Side-chain replacements in a minibinder against a DUF5655 domain-containing protein

The target was a DUF5655 domain-containing protein from unclassified Acidobacteriota.

Target sequence: MEIGIVRNRLTRAIAGARERTQQRRERTVTAGRAYEQFLEVVATPLARQIASSLKAEGYSFTVFTPGGGLRLANDRGRDDFIEFALDAASEPAQVVCRVSHTHGSRTLSDERPVKPHTPPDALTEEDVLAFLLDALEPWIER

Starting binder sequence: NAFRPLTEEQQDVLAELIDAYKEYIYYASLDDDDDDDELYYEVQHKQFQFRLKLKEFQKLLAQ

In silico complex, binder last:
């Protein structure tokens, strides 16, 4: 095999590895920006509307906006909440929630996406509403 | 006992993981009045973000 062919193949392999790293960085930035816009425009306003409506029905929830996140917390205790975060480990990136609920002395929790296989810029207000209504059911009970 | 060198992508995600850990530790180290839940929730959210980045790094290591 000619030495020039070996050198060219090695150079292309190195360039390919660097390009994959750069593409991952760009995807992370893009997903993060879309997630921040999703929180600001869709999720946080909806969570505040839900908290206000729940308060009128006698359920006391408070909305917190930690940096890069959103938490809808029941005033009953620190273990009663729904918390949003970005999961960049999935392809595409997705929005995940931790849902933690106390019943008696037990705390039940899970972690699941708002909508599986759906990036932040593809989530609608209805998607988030449906998720939150399902997640809130233990506190609303009937 | 030789360590396998990390790929460029693994090094990149490791740098992000270290940054997420530093962010968590920064908030966890702030002086907190127990009457203020907002700092507590900030710390918990930074821990959540750190866990998610750790999951990403672990996925790359497992390939």
């Amino acid at each position: 095999m000619e030495i020039g062919i070996v050198r060219n193949r090695l150079t292309r392999a190195i360039a390919g590895a660097r390009e994959r790293t750069q593409q991952r960085r760009e995807r992370t930035v893009t997903a993060g920006r879309a997630y921040e816009q999703f929180l600001e425009v869709v999720a946080t306003p909806l969570a505040r509307q839900i908290a206000s409506s729940l308060k009128a029905e006698g359920y006391s929830f408070t909305v917190f906006t930690p940096g890069g996140g959103l938490r809808l917390a029941n005033d009953r205790g620190r273990d009663d909440f729904i918390e949003f975060a970005l999961d960049a480990a999935s392809e595409p990136a997705q929005v995940v929630c931790r849902v933690s609920h106390t019943h008696g002395s037990r705390t039940l929790s899970d972690e699941r996406p708002v909508k599986p296989h759906t990036p932040p810029d593809a989530l609608t207000e209805e998607d988030v509403l449906a998720f939150l209504l399902d997640a809130l059911e233990p506190w609303i009970e009937r | 006992n030789a360590f396998r060198p990390l790929t460029e992508e693994q090094q990149d995600v490791l740098a992000e993981l270290i940054d997420a850990y530093k962010e968590y530790i920064y908030y966890a180290s702030l002086d907190d009045d127990d009457d203020d839940d907002e700092l507590y929730y900030e710390v918990q959210h930074k821990q959540f973000q750190f866990r998610l980045k750790l999951k990403e790094f672990q996925k790359l290591l497992a390939q």

All structures and binding effects described here were inferred by computation, and none was measured.

The first mutant combined Glu9→Ile in the binder's first helix with Lys55→Arg in its second, and was a better predicted binder than the starting design. Glu9 had rested against target Arg24 alone, whereas the nonpolar Ile9 also reached Arg20 and Thr21. Position 55 gave up target Asp87 and Ala89 for a salt bridge to Glu111. Broader packing or the new charge pair may have helped, although binder Asp12 lost some contacts. This mutant became the template, the running best on which further replacements were made.

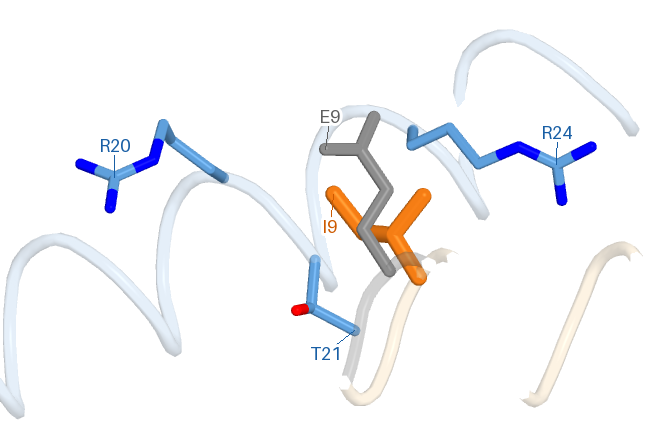
Glu9→Ile beside target Arg20, Thr21 and Arg24, with the old side chain in gray, the new one in orange and target residues in blue. Only one of the repeated predictions is pictured each time, with dashes for its possible hydrogen bonds; some don't hold up in repeat predictions, and the text doesn't count them.

Glu16→Asp and Asp37→Ala lowered predicted affinity. The shorter Asp16 still paired with target Arg24, but alanine could not keep the salt bridge from position 37 to target Arg78. That loss was a plausible cause, though binder Ile9 also left target Arg20, and binder Lys46 lost its hydrogen bond to target Gly67.

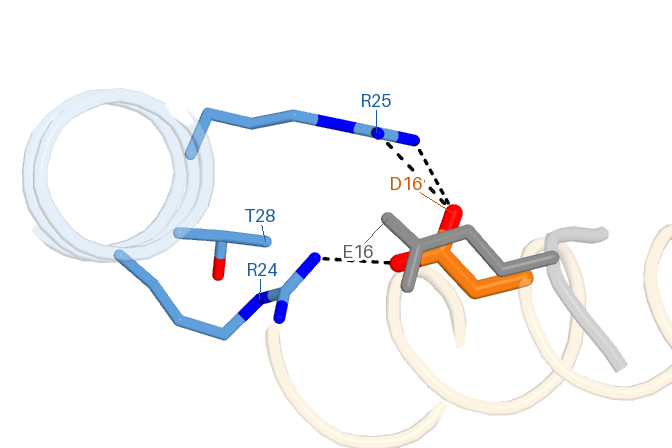
Glu16→Asp with target Arg24, Arg25 and Thr28.

Tyr40→Gln and Gln44→Leu, both in the second helix, were predicted to destabilize the complex severely. In the template, Tyr40 lay against target Arg78, and Gln44 grazed target Arg71, Glu83 and Arg98. Leucine may have suited those charged surroundings poorly, but the mutant could not be placed reliably on the target, so its contacts were unknown.

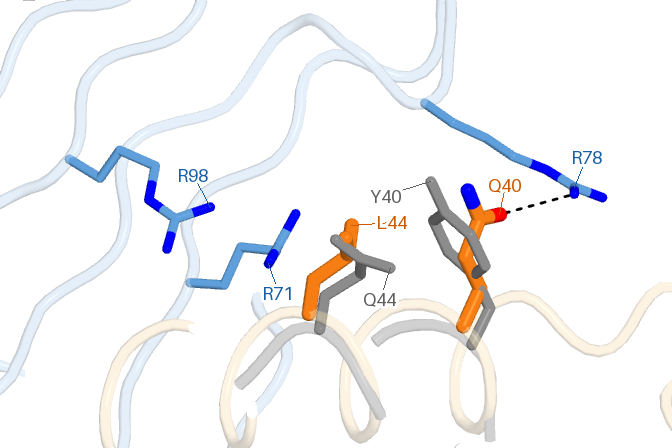
Gln44→Leu and Tyr40→Gln with target Arg71, Arg78 and Arg98.

A mutant carrying Asp12→Ala and Leu52→Met was far inferior by the score. Asp12 had formed a salt bridge with target Arg25, and Leu52 had touched Val96 on a target strand. No dependable binding mode emerged to show whether the missing charge or the longer, more flexible methionine mattered more.

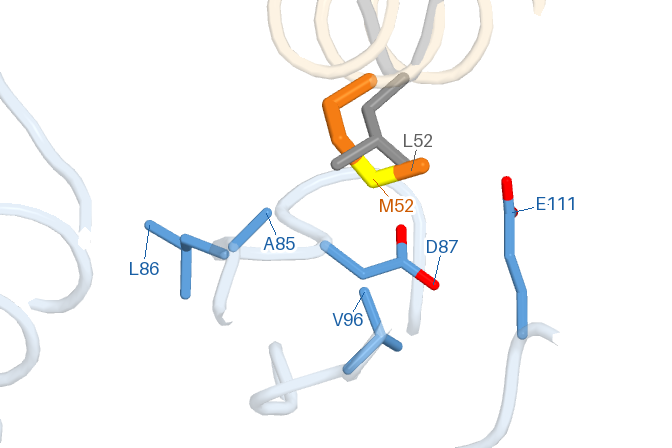
Leu52→Met near target Ala85, Asp87, Val96 and Glu111.

Val13→Ile with Tyr40→Arg gave a poorer predicted binder. The larger Ile13 sat more fully against target Arg24, and binder Gln44 gained hydrogen bonds to the target. Arg40, however, brought a positive charge up to target Arg78, and that repulsion probably outweighed the gains.

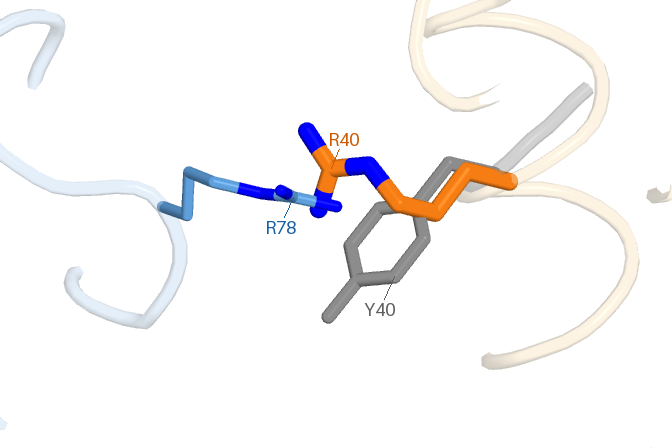
Tyr40→Arg beside target Arg78.

Ile9→Glu, Gln10→Glu, Phe48→Trp and Gln49→Asp were together predicted to destabilize the complex. Trp48 kept phenylalanine's contacts with target Glu83, Ala85, Arg98 and Glu111 and added Phe84, Val96 and Cys97, while binder Leu52 lost its contact with target Val96. Restoring Glu9 narrowed its packing to target Arg24, with a backbone hydrogen bond to Thr21. Position 10 had no lasting contact, and position 49 remained marginal. The reversion or the added negative charge may have masked any benefit from the larger ring.

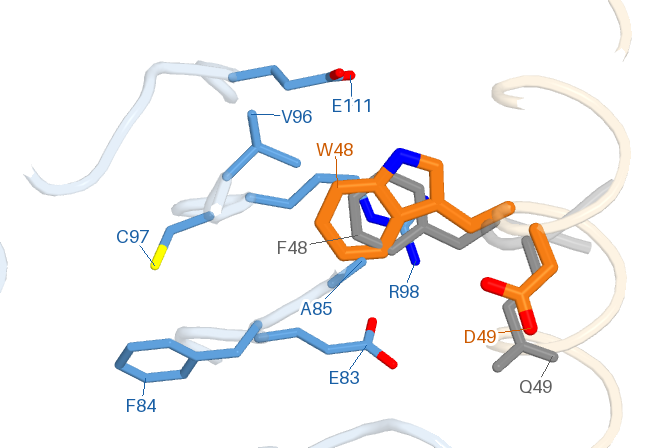
Phe48→Trp and Gln49→Asp with target Glu83 to Ala85, Val96 to Arg98, and Glu111.

With Glu16→Lys and Phe48→Tyr, predicted affinity was much lower. Lysine put a positive charge where Glu16 had paired with target Arg24, and tyrosine added a hydroxyl to a ring lying on the target's strands. Charge repulsion and the cost of burying a polar group were both possible causes, but the modelled complex was too uncertain to distinguish them.

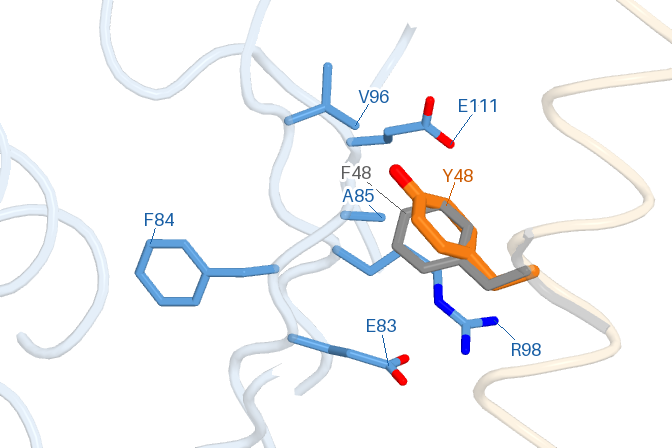
Phe48→Tyr overlaid on the template's pose, near target Glu83, Ala85, Arg98 and Glu111.

Gln44→Glu, Lys46→Arg, Phe48→Trp and Lys59→Arg left predicted affinity about the same. Glu44 gained a salt bridge to target Arg71, and Trp48 spread across the strands and donated a hydrogen bond to target Glu111. In exchange, the arginines lost the hydrogen bonds that Lys46 and Lys59 had made to the target backbone at Gly67 and Ala89, respectively. Gains and losses may have cancelled, and the template was retained.

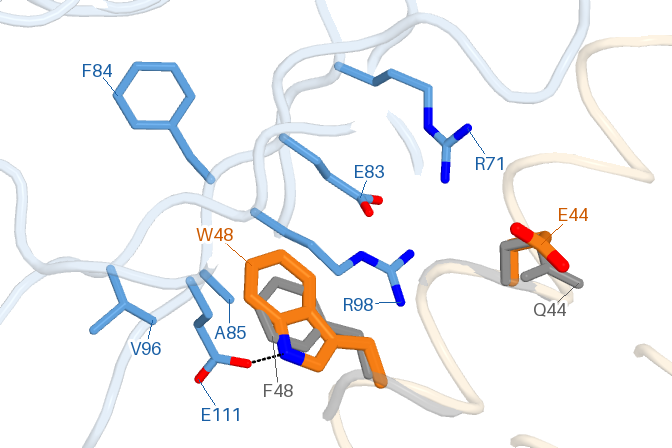
Phe48→Trp and Gln44→Glu with target Arg71, Glu83, Val96, Arg98 and Glu111.

The pairing of Glu8→Asp and His45→Leu was inferior by the score. His45 had nestled against the target loop containing Pro66, hydrogen bonding to the backbone of Gly68 and Gly69 and to nearby Glu83. Leucine, with no polar side-chain atoms, kept only packing against Pro66 and Glu83. Losing this network was a likely cause, although the shorter Asp8 also lost a salt bridge to target Arg25.

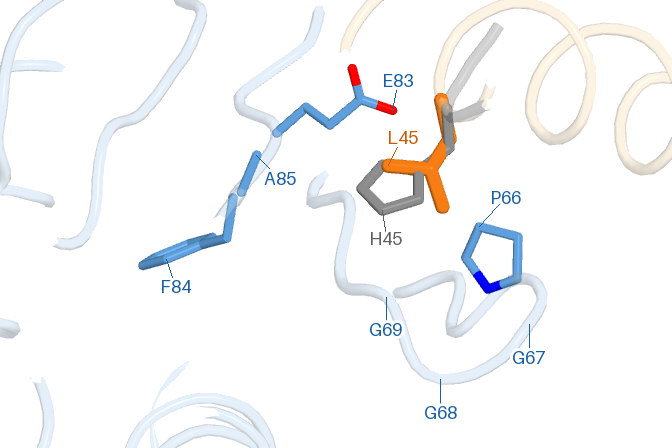
His45→Leu with target Pro66 to Gly69 and Glu83 to Ala85.

Glu8→Met and Ile9→Val were predicted to leave the stability of the complex essentially unchanged. Position 8 traded target Thr21 and the Arg25 salt bridge for packing against Ala17 and Arg18, while the smaller Val9 touched only target Thr21. Binder Asp12 recovered its original contacts, perhaps compensating. Neither replacement was carried forward.

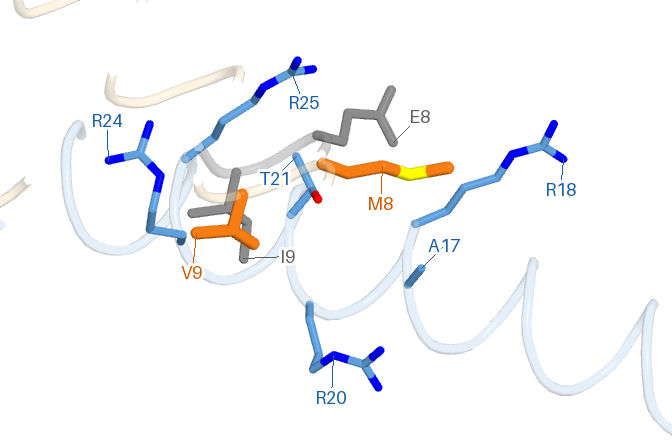
Ile9→Val and Glu8→Met with target Ala17, Arg18, Arg20, Thr21, Arg24 and Arg25.

Val13→Ala and Lys46→Ala produced a much poorer predicted binder, with no trustworthy placement on the target. Val13 had only brushed target Arg24, and Lys46 had hydrogen bonded to the backbone of target Gly67. Other mutants had lost that bond at no net cost, so the contacts did not explain so large a drop.

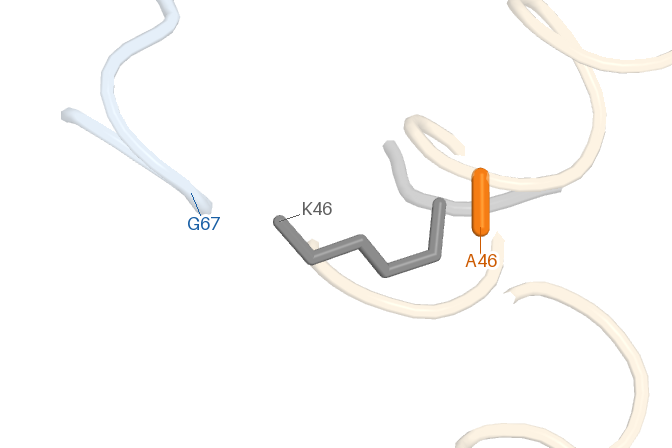
Lys46→Ala beside target Gly67.

The combination of Glu16→Asp, Tyr41→Gln, Phe48→Arg and Lys59→Ile was predicted to destabilize the complex greatly. It removed the ring of Tyr41 from target Phe64 and Arg71, put a positive charge at a position facing target Arg98, and eliminated the amine that had bonded to target Ala89. Lost aromatic packing may have contributed, but the new contacts could not be established.

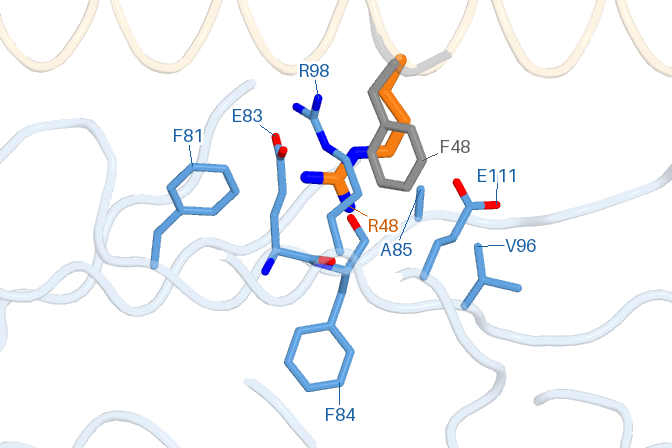
Phe48→Arg overlaid on the template's pose, near target Phe81, Glu83, Arg98 and Glu111.

After Lys46→Arg and Leu52→Phe, predicted affinity was far lower, and the binding geometry was unresolved. Arg46 had already appeared in a neutral mutant despite losing the bond to target Gly67, so suspicion fell more on Phe52. Its bulky ring may not have fitted where leucine met target Val96, in keeping with the earlier result for the methionine mutant.

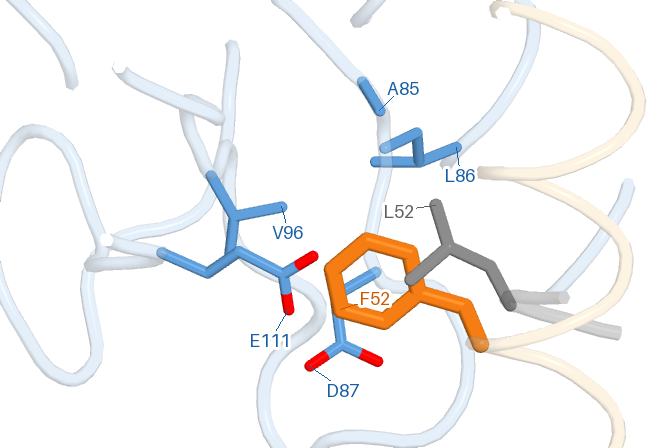
Leu52→Phe near target Ala85, Leu86, Asp87 and Val96.

Glu42→Tyr, His45→Ser, Arg55→Lys and Glu56→Gln made a mutant that was inferior by the score. Tyr42 lay against the target loop but lost glutamate's hydrogen bond to Gly67, and the small Ser45 reached only target Pro66. Lys55 returned from target Glu111 to Asp87, while neutral Gln56 lost the salt bridge to target Arg24. Any of these altered polar contacts could have been responsible.

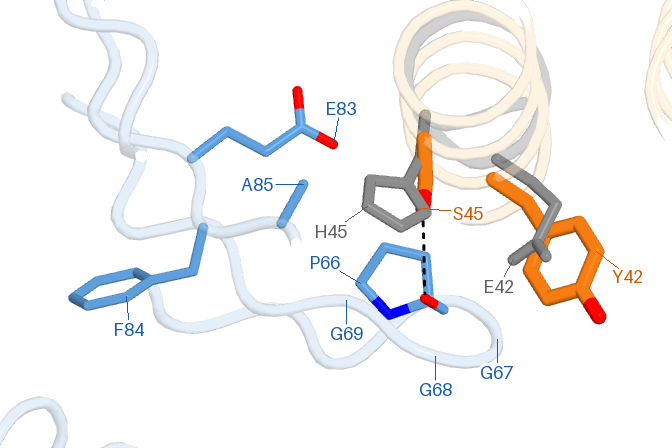
His45→Ser and Glu42→Tyr with target Pro66 to Gly69 and Glu83 to Ala85.

Tyr40→Ile and Gln44→Glu were predicted to stabilize the complex. Ile40 preserved the packing against target Arg78, suggesting that an aromatic ring was unnecessary there. Glu44 turned a glancing contact into a salt bridge with target Arg71, an attractive explanation given that glutamate adds charge with little change in shape. The same bridge had formed in a neutral mutant, however, so it could not take sole credit. Both replacements entered the template.

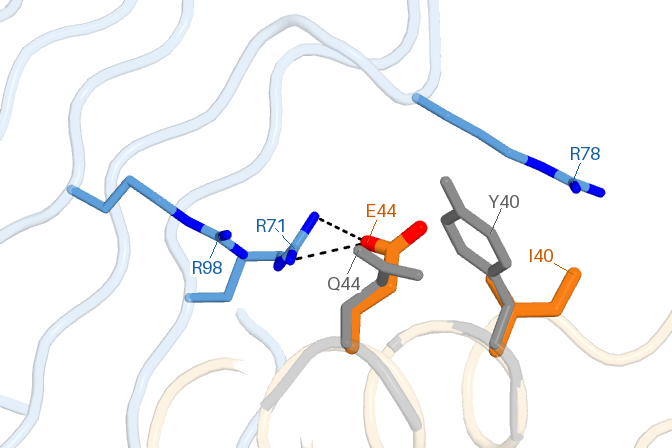
Gln44→Glu and Tyr40→Ile with target Arg71, Arg78 and Arg98.

Against this new template, Glu38→Asp, Glu42→Tyr, Gln47→Glu and Glu56→Gln lowered predicted affinity. Asp38 drew back from target Phe64, Tyr42 again lost the bond to target Gly67, and Gln56 exchanged its salt bridge with target Arg24 for a hydrogen bond to the Ala88 backbone. Binder His45 also lost contact with target Pro66 and Gly68. A new salt bridge from Glu47 to target Arg98 and new loop contacts from binder Tyr41 apparently did not compensate.

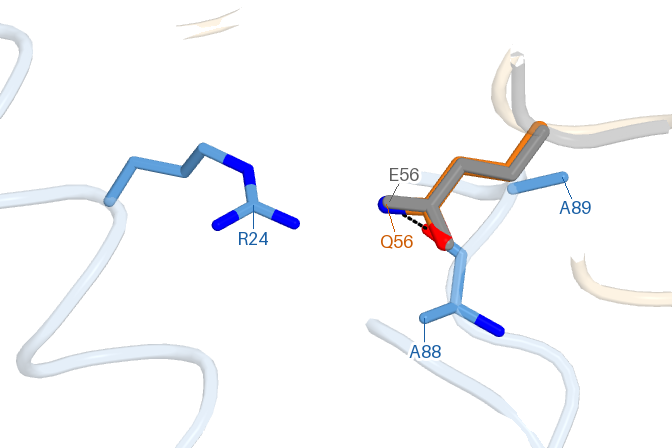
Glu56→Gln with target Arg24, Ala88 and Ala89.

Asp12→Ala, Val13→Leu, Glu38→Asp and His45→Asp yielded a far poorer predicted binder. Alanine removed the charge that paired with target Arg25, and Asp45 put an acid where histidine had bonded to target Glu83, probably inviting repulsion. The other replacements altered side chains near target Arg24 and Phe64. Without a reliable model of the complex, these explanations remained tentative.

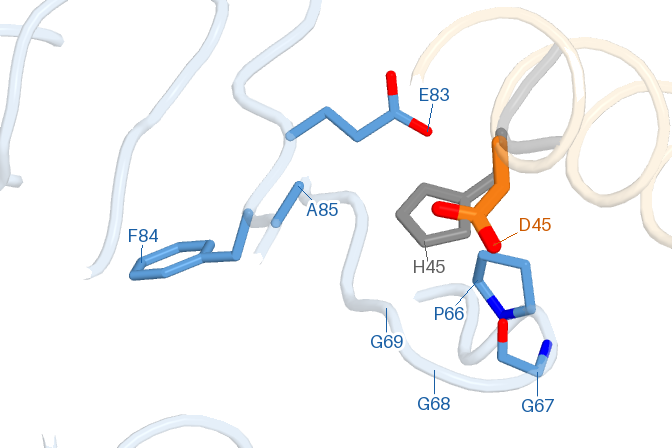
His45→Asp overlaid on the template's pose, near target Pro66 to Gly69 and Glu83.

The mutant with Asp19→Glu in the first helix and Leu39→Ile in the second was about level with the template by the score. Neither position held a lasting target contact before or after, and both kept their chemical character, which probably explained the indifference. The template stayed as it was.

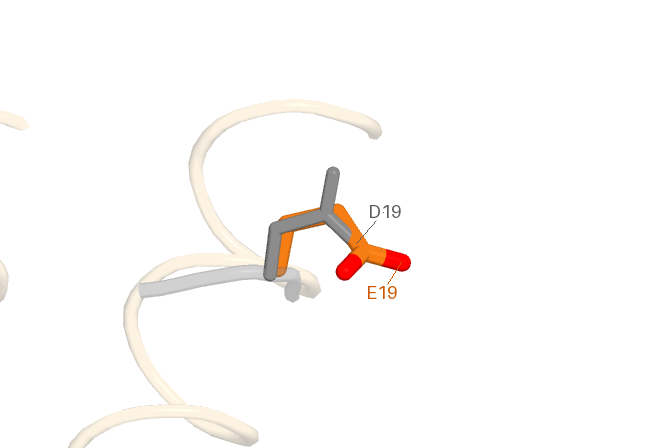
Asp19→Glu, with no target residue near enough to be drawn.

Leu17→Val, Tyr27→Trp, Asp31→Ala and Phe48→Trp raised predicted affinity, and all were kept. Positions 17 and 27 in the first helix and 31 in the loop made no persistent target contact in either form. Trp48 extended its packing to target Phe84, Val96 and Cys97 and hydrogen bonded to Glu111, while binder Leu52 again lost Val96. Binder Ile9, Val13 and Asp35 also gained contacts. Tryptophan was the most visible contributor, but it had also appeared in a poorer and a neutral mutant, so the accompanying replacements may have mattered.

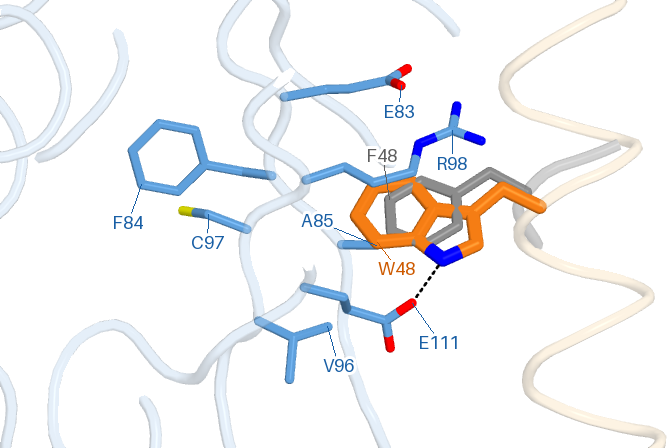
Phe48→Trp with target Glu83 to Ala85, Val96 to Arg98, and Glu111.

This mutant was the best design overall and a far better predicted binder than the starting sequence. It carried Glu9→Ile, Leu17→Val, Tyr27→Trp, Asp31→Ala, Tyr40→Ile, Gln44→Glu, Phe48→Trp and Lys55→Arg.

Final binder sequence: NAFRPLTEIQQDVLAEVIDAYKEYIYWASLADDDDDDELIYEVEHKQWQFRLKLREFQKLLAQ

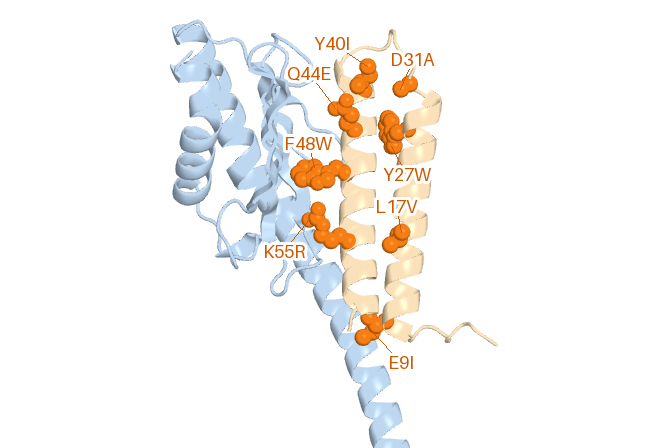
The whole final complex, with the target in pale blue, the binder in pale orange and side chains that differ from the start as orange spheres.

The predictions favored a binder that met this target's arginines with acidic side chains and nonpolar packing, although no replacement was tested alone. Binder Asp12 paired with target Arg25, Glu16 and Glu56 with target Arg24, Asp37 with target Arg78, and Glu44 with target Arg71. Isoleucine suited binder positions 9 and 40 alongside those arginines, and binder Arg55 supplied a positive partner for target Glu111.

At the center, the favored binder had a large aromatic residue at position 48, tryptophan in the best design, lying across the target's strands, and Tyr41 against target Phe64 and Arg71. Binder His45 and Glu42 provided hydrogen bonds to the backbone of the target's glycine-rich loop, with the histidine also reaching target Glu83.

The predictions argued against positive charges at binder positions 16, 40 and 48, against removing the acids at 12, 37, 42 and 56, and against leucine, serine or aspartate in place of His45. Every mutant that altered binder Val13 or Leu52 also fared worse, so the predictions favored leaving both alone, even though they made little contact with the target.